A nanobody against a LuxR family regulatory protein

The starting design is a nanobody that lies against a largely helical surface of a LuxR family regulatory protein from the Terrabacteria group, using all three CDRs and part of its framework.

Target sequence: MTRTGADIRALPPGADASLDRLSPREREVAALVTLGLSDREISDRLVISRRTAESHVAHILAKLGFTSRVQVAAHMTRCLEGLPKR

Starting nanobody: QVQLVESGGGLAKPGGSLRLSCVATGTIGSIDLAGWYRQAPGKDRELVAEIYSDGSIDYADSVKGRFTISRDDAKNAVYLQMSDLKSEDTAVYYCNIMVENRNSAGRRFDQYWGQGTRVTVSS

Predicted starting complex, target first:
Amino acid sequence: MTRTGADIRALPPGADASLDRLSPREREVAALVTLGLSDREISDRLVISRRTAESHVAHILAKLGFTSRVQVAAHMTRCLEGLPKR
Amino acid sequence: QVQLVESGGGLAKPGGSLRLSCVATGTIGSIDLAGWYRQAPGKDRELVAEIYSDGSIDYADSVKGRFTISRDDAKNAVYLQMSDLKSEDTAVYYCNIMVENRNSAGRRFDQYWGQGTRVTVSS
Repeated sequence: MTRTGADIRALPPGADASLDRLSPREREVAALVTLGLSDREISDRLVISRRTAESHVAHILAKLGFTSRVQVAAHMTRCLEGLPKR
Repeated sequence: QVQLVESGGGLAKPGGSLRLSCVATGTIGSIDLAGWYRQAPGKDRELVAEIYSDGSIDYADSVKGRFTISRDDAKNAVYLQMSDLKSEDTAVYYCNIMVENRNSAGRRFDQYWGQGTRVTVSS
């Protein structure tokens, strides 16, 4: 698990209003999108079908109001930057 | 044209129960993901529960054990059984569905929202 992926999955409830719309499964997928993984790489990592990985990414895009994976990555990174440091 | 018709909201006392229903009408494809969201006064809309086409379910921590989501694909319907209601459950509840369609660009998902149904929990 890379640092960015682990940080996104650990975001507390209410850290950003948009995150309250994502399920835990969707937050996990969003973290992998932020790391630059393709749908195939996500499917391999999570041991799910490519079709299922595609559906998760599409659901995340729709829930966040985005049209591209880059927008998801930028948004999630921004949520991390808003967290207090340890 | 797809329309979502929500019903079942209303006034309840703490500890009470309500059942929300959402029926999609019009010509739709397959419902891939269906869920309930809520928005309390002064807050952003939050996920309450969602159910995938494969039957898997996710709940918000605040409602686990008290709420149950279900779907009936033959009726294009989504339900939320709410039990052990608390004052913090007071909100407008919105049905959301994501329908999978195909076009020349491949797989496409269309998102639809209901108008909302108010749930008020007070003594």

All structures and binding effects described here come from computational prediction, and none from the bench. Numbering runs sequentially along each chain, without an antibody scheme.

CDR1 and CDR3 gather around target H59, with CDR3 following that helix from R51 to K63. CDR2 faces target S23, R25 and E26. In the framework, binder Y37 rests against target R21, and binder L47 makes a main-chain hydrogen bond with target D20. Each mutant is compared with the working design, the best one up to that point.

In silico, L33->F in CDR1 should lower affinity for the target. The leucine rests against target H59, and with phenylalanine there is no reliable placement of the binder. The ring may be too bulky for this spot. The leucine stays.

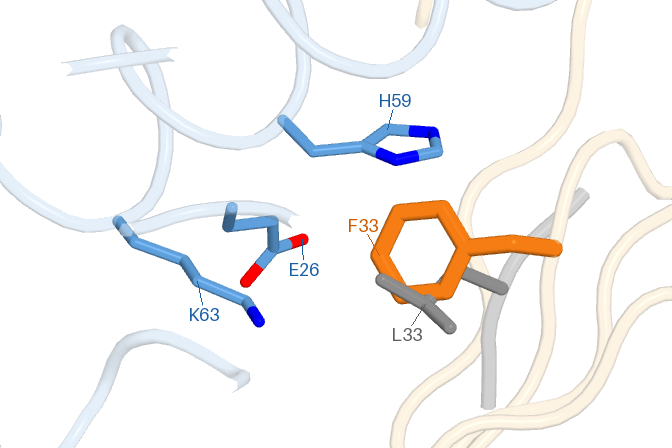
Binder L33->F near target E26, H59 and K63, with the old side chain gray, the new one orange and target residues blue. In every panel, a dashed line is a polar contact in that particular model; some don't hold up in repeat predictions, and the text doesn't count them.

The CDR2 pair E50->L + S56->A is predicted to make the nanobody bind far worse. Binder E50 hydrogen bonds to target S23 and forms a salt bridge with K63, while binder S56 hydrogen bonds to target R25. Neither new side chain can make such bonds, and the mutant has no dependable pose. The two effects cannot be separated here, and both replacements are dropped.

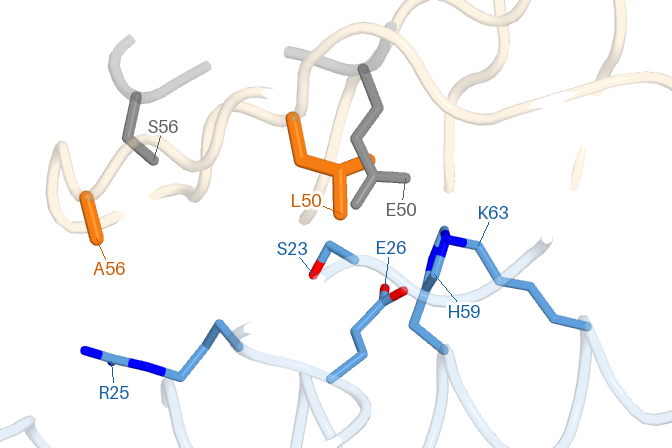
Binder E50->L + S56->A with target S23, R25, E26, H59 and K63.

With Y52->L in CDR2, binding is expected to increase. The tyrosine hydrogen bonds to target E26 and touches H56 and H59, whereas leucine keeps only H56. Elsewhere, binder S56 loses its bond to target R25, but binder D54 gains one to target T52, binder Y37 gains one to the backbone of target R21, and binder E50 settles against target S23. The smaller side chain may let its neighbours seat better. This becomes the working design.

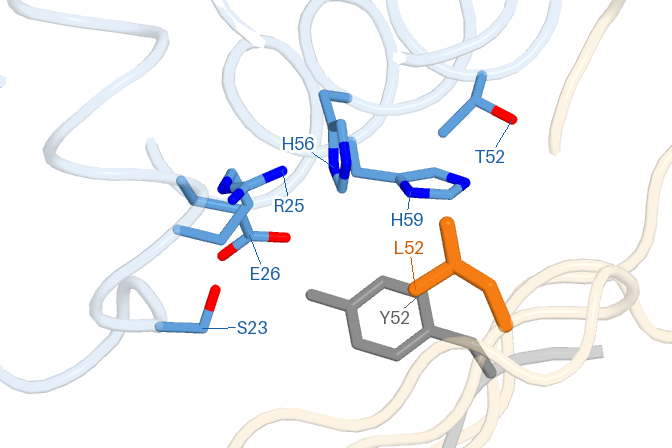
Binder Y52->L with target residues including E26, T52, H56 and H59.

By calculation, M98->F in CDR3 should raise affinity. Both side chains lie against target H59, A62 and K63, but a flat, rigid ring probably covers that patch better. Binder D32 gains contacts with target S55 and H59, and binder R107 bonds to the backbone of target R51. Binder L52 leaves target H56 and binder D58 loses its hydrogen bonds, apparently an affordable price. F98 is carried forward.

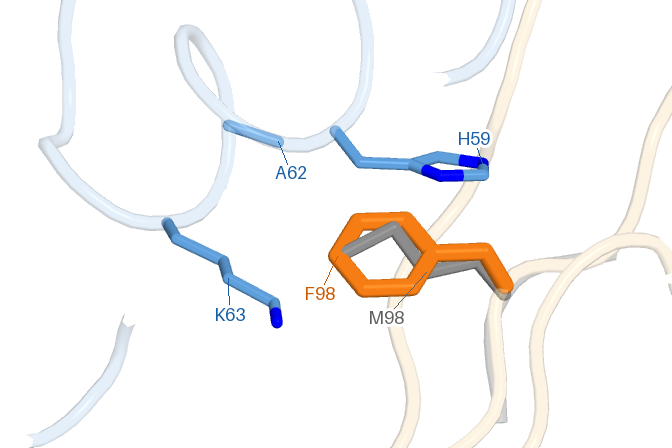
Binder M98->F with target H59, A62 and K63.

A34->M in CDR1 leaves predicted binding about the same. Neither alanine nor methionine makes a lasting contact with the target, so the extra hydrophobic bulk seems to add nothing to the interface. The working design keeps alanine.

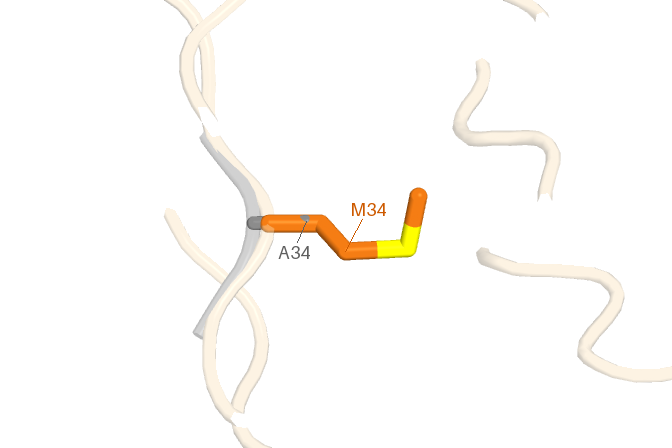
Binder A34->M, with no target residue near enough to draw.

Once R107->K is made in CDR3, binding is expected to decrease. The arginine lies along target R51 and bonds to its backbone, forms a salt bridge with E54 and hydrogen bonds to S55. Lysine retains only the unfavorable closeness to the positive charge of R51. The broad guanidinium group, able to serve several partners at once, seems to matter more than charge alone. Arginine is retained.

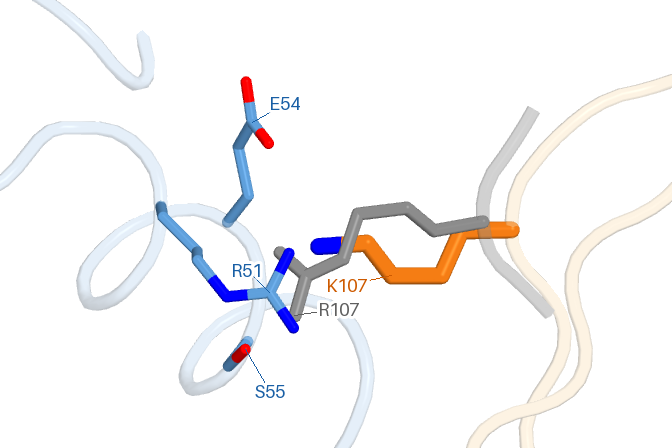
Binder R107->K with target R51, E54 and S55.

In the model, S53->D in CDR2 should lower affinity. The serine has no persistent partner, and aspartate gains a salt bridge with target R51. However, binder D32 loses its hydrogen bond to target S55 and its packing against H59. The new ion pair may not repay that disturbance, and the mutant is set aside.

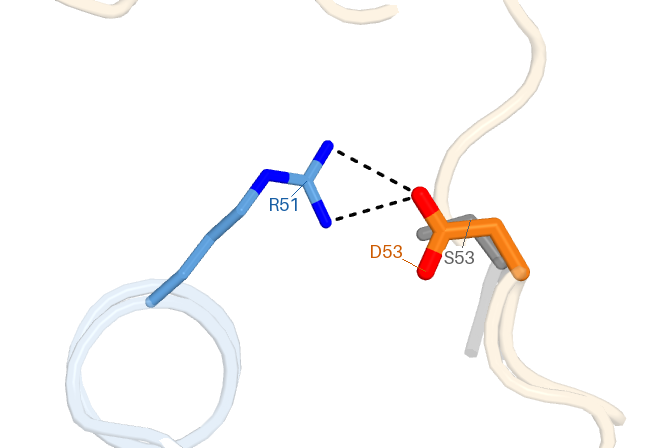
Binder S53->D with target R51.

F109->I in CDR3 is predicted to make the nanobody bind worse. The phenylalanine lies across target S55, A58 and H59. With isoleucine the binder shifts, the new side chain meets target R69 and V70 instead, and binder R107 loses its hold on target R51. The ring appears to help position the loop on the helix, and it stays.

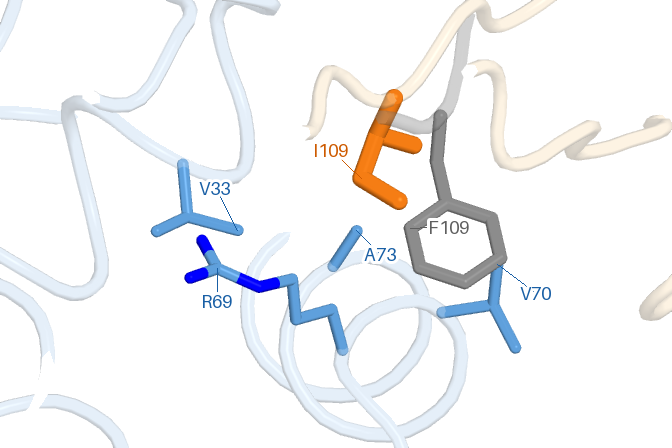
Binder F109->I with target V33, R69, V70 and A73, the old binder superimposed on the new pose.

With A34->M + D58->E, binding is expected to stay level with the working design. Binder position 34 still has no regular contact. In CDR2, the aspartate touches only target S23, while the longer glutamate also reaches P24 and R25 and bonds to the R25 backbone. Binder D32 loses its packing against target H59. The added contacts bring no evident net benefit, and the pair is not kept.

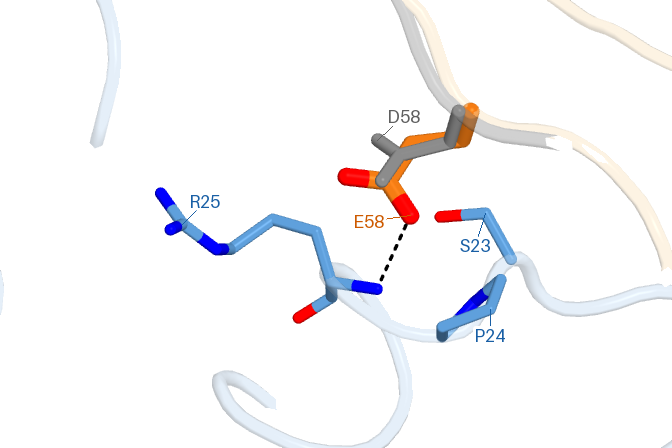
Binder D58->E with target S23, P24 and R25.

In silico, G29->S + D58->E should raise affinity. Binder E58 again reaches target S23 and R25, and this time also forms a salt bridge with target R9. Position 29 in CDR1 makes no lasting contact as either residue. The salt bridge is a tempting explanation, but glutamate brought no gain alongside M34, and serine could act indirectly by restraining its loop, so neither earns the credit alone. Both enter the working design.

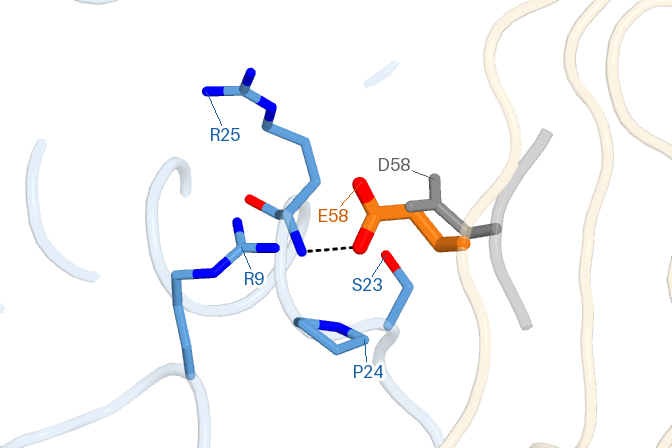
Binder D58->E with target R9, S23, P24 and R25.

E50->R + F109->R makes predicted binding far worse, and the complex can no longer be modelled with confidence. One arginine puts a positive charge where binder E50 paired with target K63. The other replaces a ring lying on target A58 and H59 with a flexible, charged chain. Either could be damaging, and neither is kept.

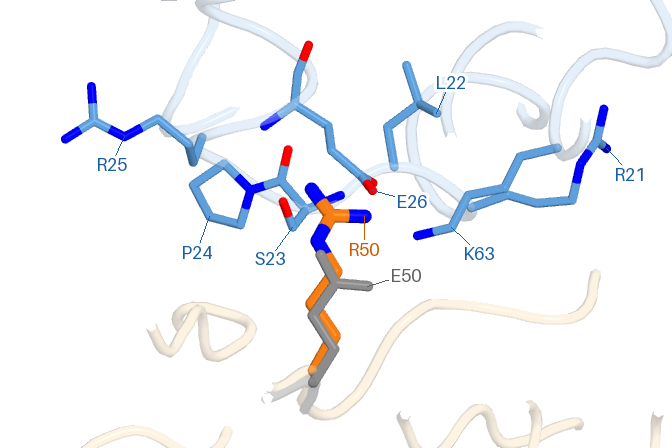
Binder E50->R, overlaid on the earlier design's pose, with target residues including S23, R25, E26 and K63.

With F109->H, binding is expected to fall sharply. No trustworthy pose emerges to show what becomes of the contacts with target A58 and H59. Histidine keeps a ring but is smaller and more polar. Taken with the isoleucine result, this suggests that the site needs both a flat face and hydrophobic character. Phenylalanine remains.

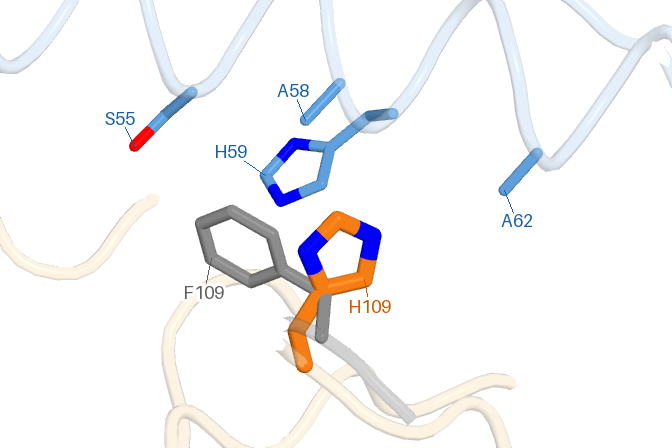
Binder F109->H, overlaid on the earlier design's pose, with target S55, A58, H59 and A62.

By calculation, the reversion F98->M should lower affinity. Methionine still touches target H59, A62 and K63, and binder L52 regains target H56, but binder R107 loses its bond to the backbone of target R51. This mirrors the forward replacement and supports the idea that the ring fits the same patch better. F98 stays.

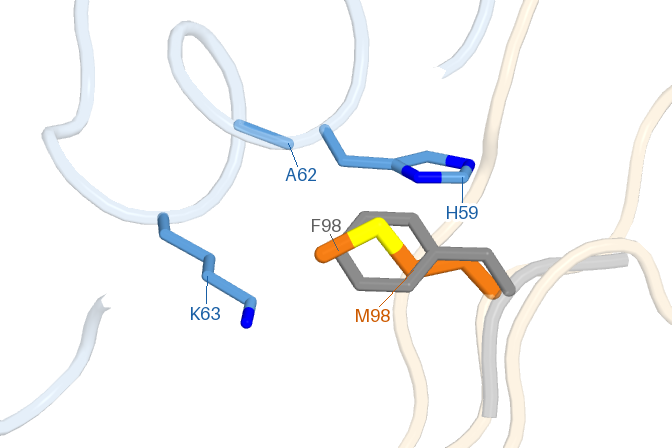
Binder F98->M with target H59, A62 and K63.

E50->H is predicted to make the nanobody bind far worse. Histidine still touches target S23 and hydrogen bonds to K63, but the salt bridge with K63 and the hydrogen bond to S23 are gone. Binder E58 also loses target R9. Removing the negative charge beside target E26 evidently does not compensate, so the glutamate is retained.

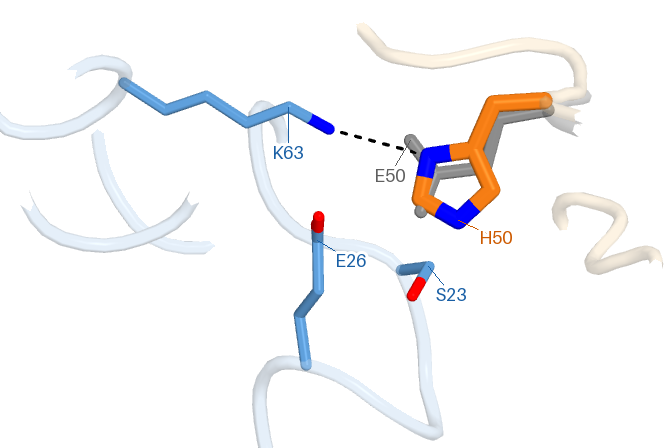
Binder E50->H with target S23, E26 and K63.

Once D32->G is made in CDR1, binding is expected to drop steeply. The aspartate hydrogen bonds to target S55 and H59, a helical turn apart, and the glycine mutant cannot be placed reliably. Loss of those bonds is a plausible cause, perhaps together with a looser loop. The aspartate stays.

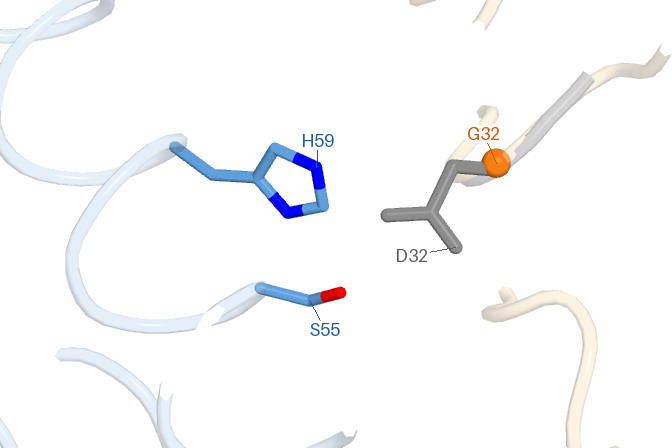
Binder D32->G, overlaid on the earlier design's pose, with target S55 and H59.

In the model, E50->S should greatly lower affinity. Serine keeps no regular contact with the target, giving up both S23 and K63. Since a small polar residue fares badly just as histidine does, the position probably needs the reach and negative charge of glutamate. The working design is unchanged.

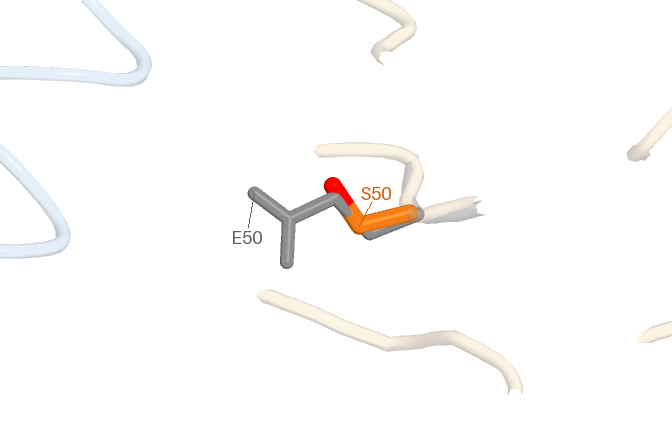
Binder E50->S, the old binder superimposed on the new pose, with no target residue near enough to draw.

E58->D + N103->R makes predicted binding far worse. The shorter aspartate keeps target S23 but loses R9 and R25, while position 103 in CDR3 has no stable contact before or after. The binder shifts, and its R107 loses the salt bridge with target E54. This fits a need for length at position 58, although an indirect effect of the new arginine cannot be excluded. The pair is dropped.

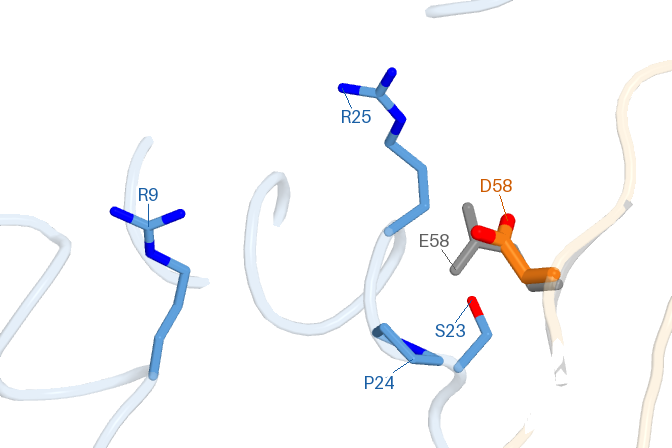
Binder E58->D with target R9, S23, P24 and R25.

The best design overall carries G29->S + Y52->L + D58->E + M98->F. It is predicted to bind far better than the starting nanobody, with a confidently modelled interface.

Final sequence: QVQLVESGGGLAKPGGSLRLSCVATGTISSIDLAGWYRQAPGKDRELVAEILSDGSIEYADSVKGRFTISRDDAKNAVYLQMSDLKSEDTAVYYCNIFVENRNSAGRRFDQYWGQGTRVTVSS

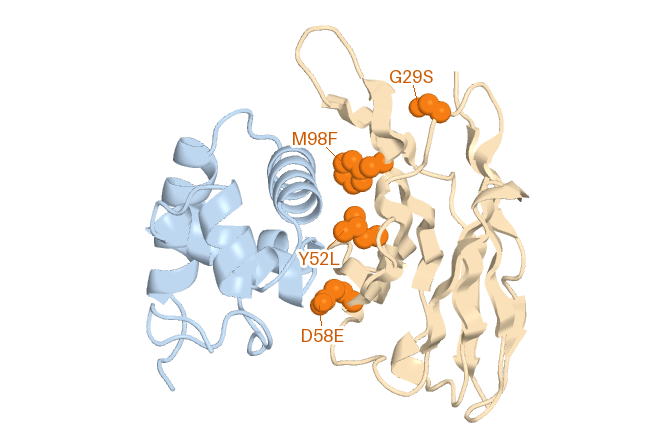
The whole final complex, with the target pale blue, the binder pale orange and side chains that differ from the start as orange spheres.

The predictions favor a binder that surrounds target H59 and the nearby A58 and A62 with well-fitted hydrophobic side chains: phenylalanine at binder positions 98 and 109, and leucine at 33. Around that patch they favor specific polar anchors, namely binder E50 for target S23 and K63, binder D32 for target S55 and H59, and binder R107 for target R51, E54 and S55. Leucine is preferred to tyrosine at binder position 52. Glutamate at 58, reaching target R9 and R25, is favored in company with serine at 29. The framework contacts of binder Y37 and L47 persist, though neither position was varied.

The predictions argue against removing the acids at binder positions 32 and 50, putting a larger ring at 33, exchanging arginine for lysine at 107, or placing a branched or polar side chain at 109. Extra bulk at 34 offers no computed gain, and a new salt bridge, as at 53, can accompany weaker predicted binding when established contacts loosen elsewhere.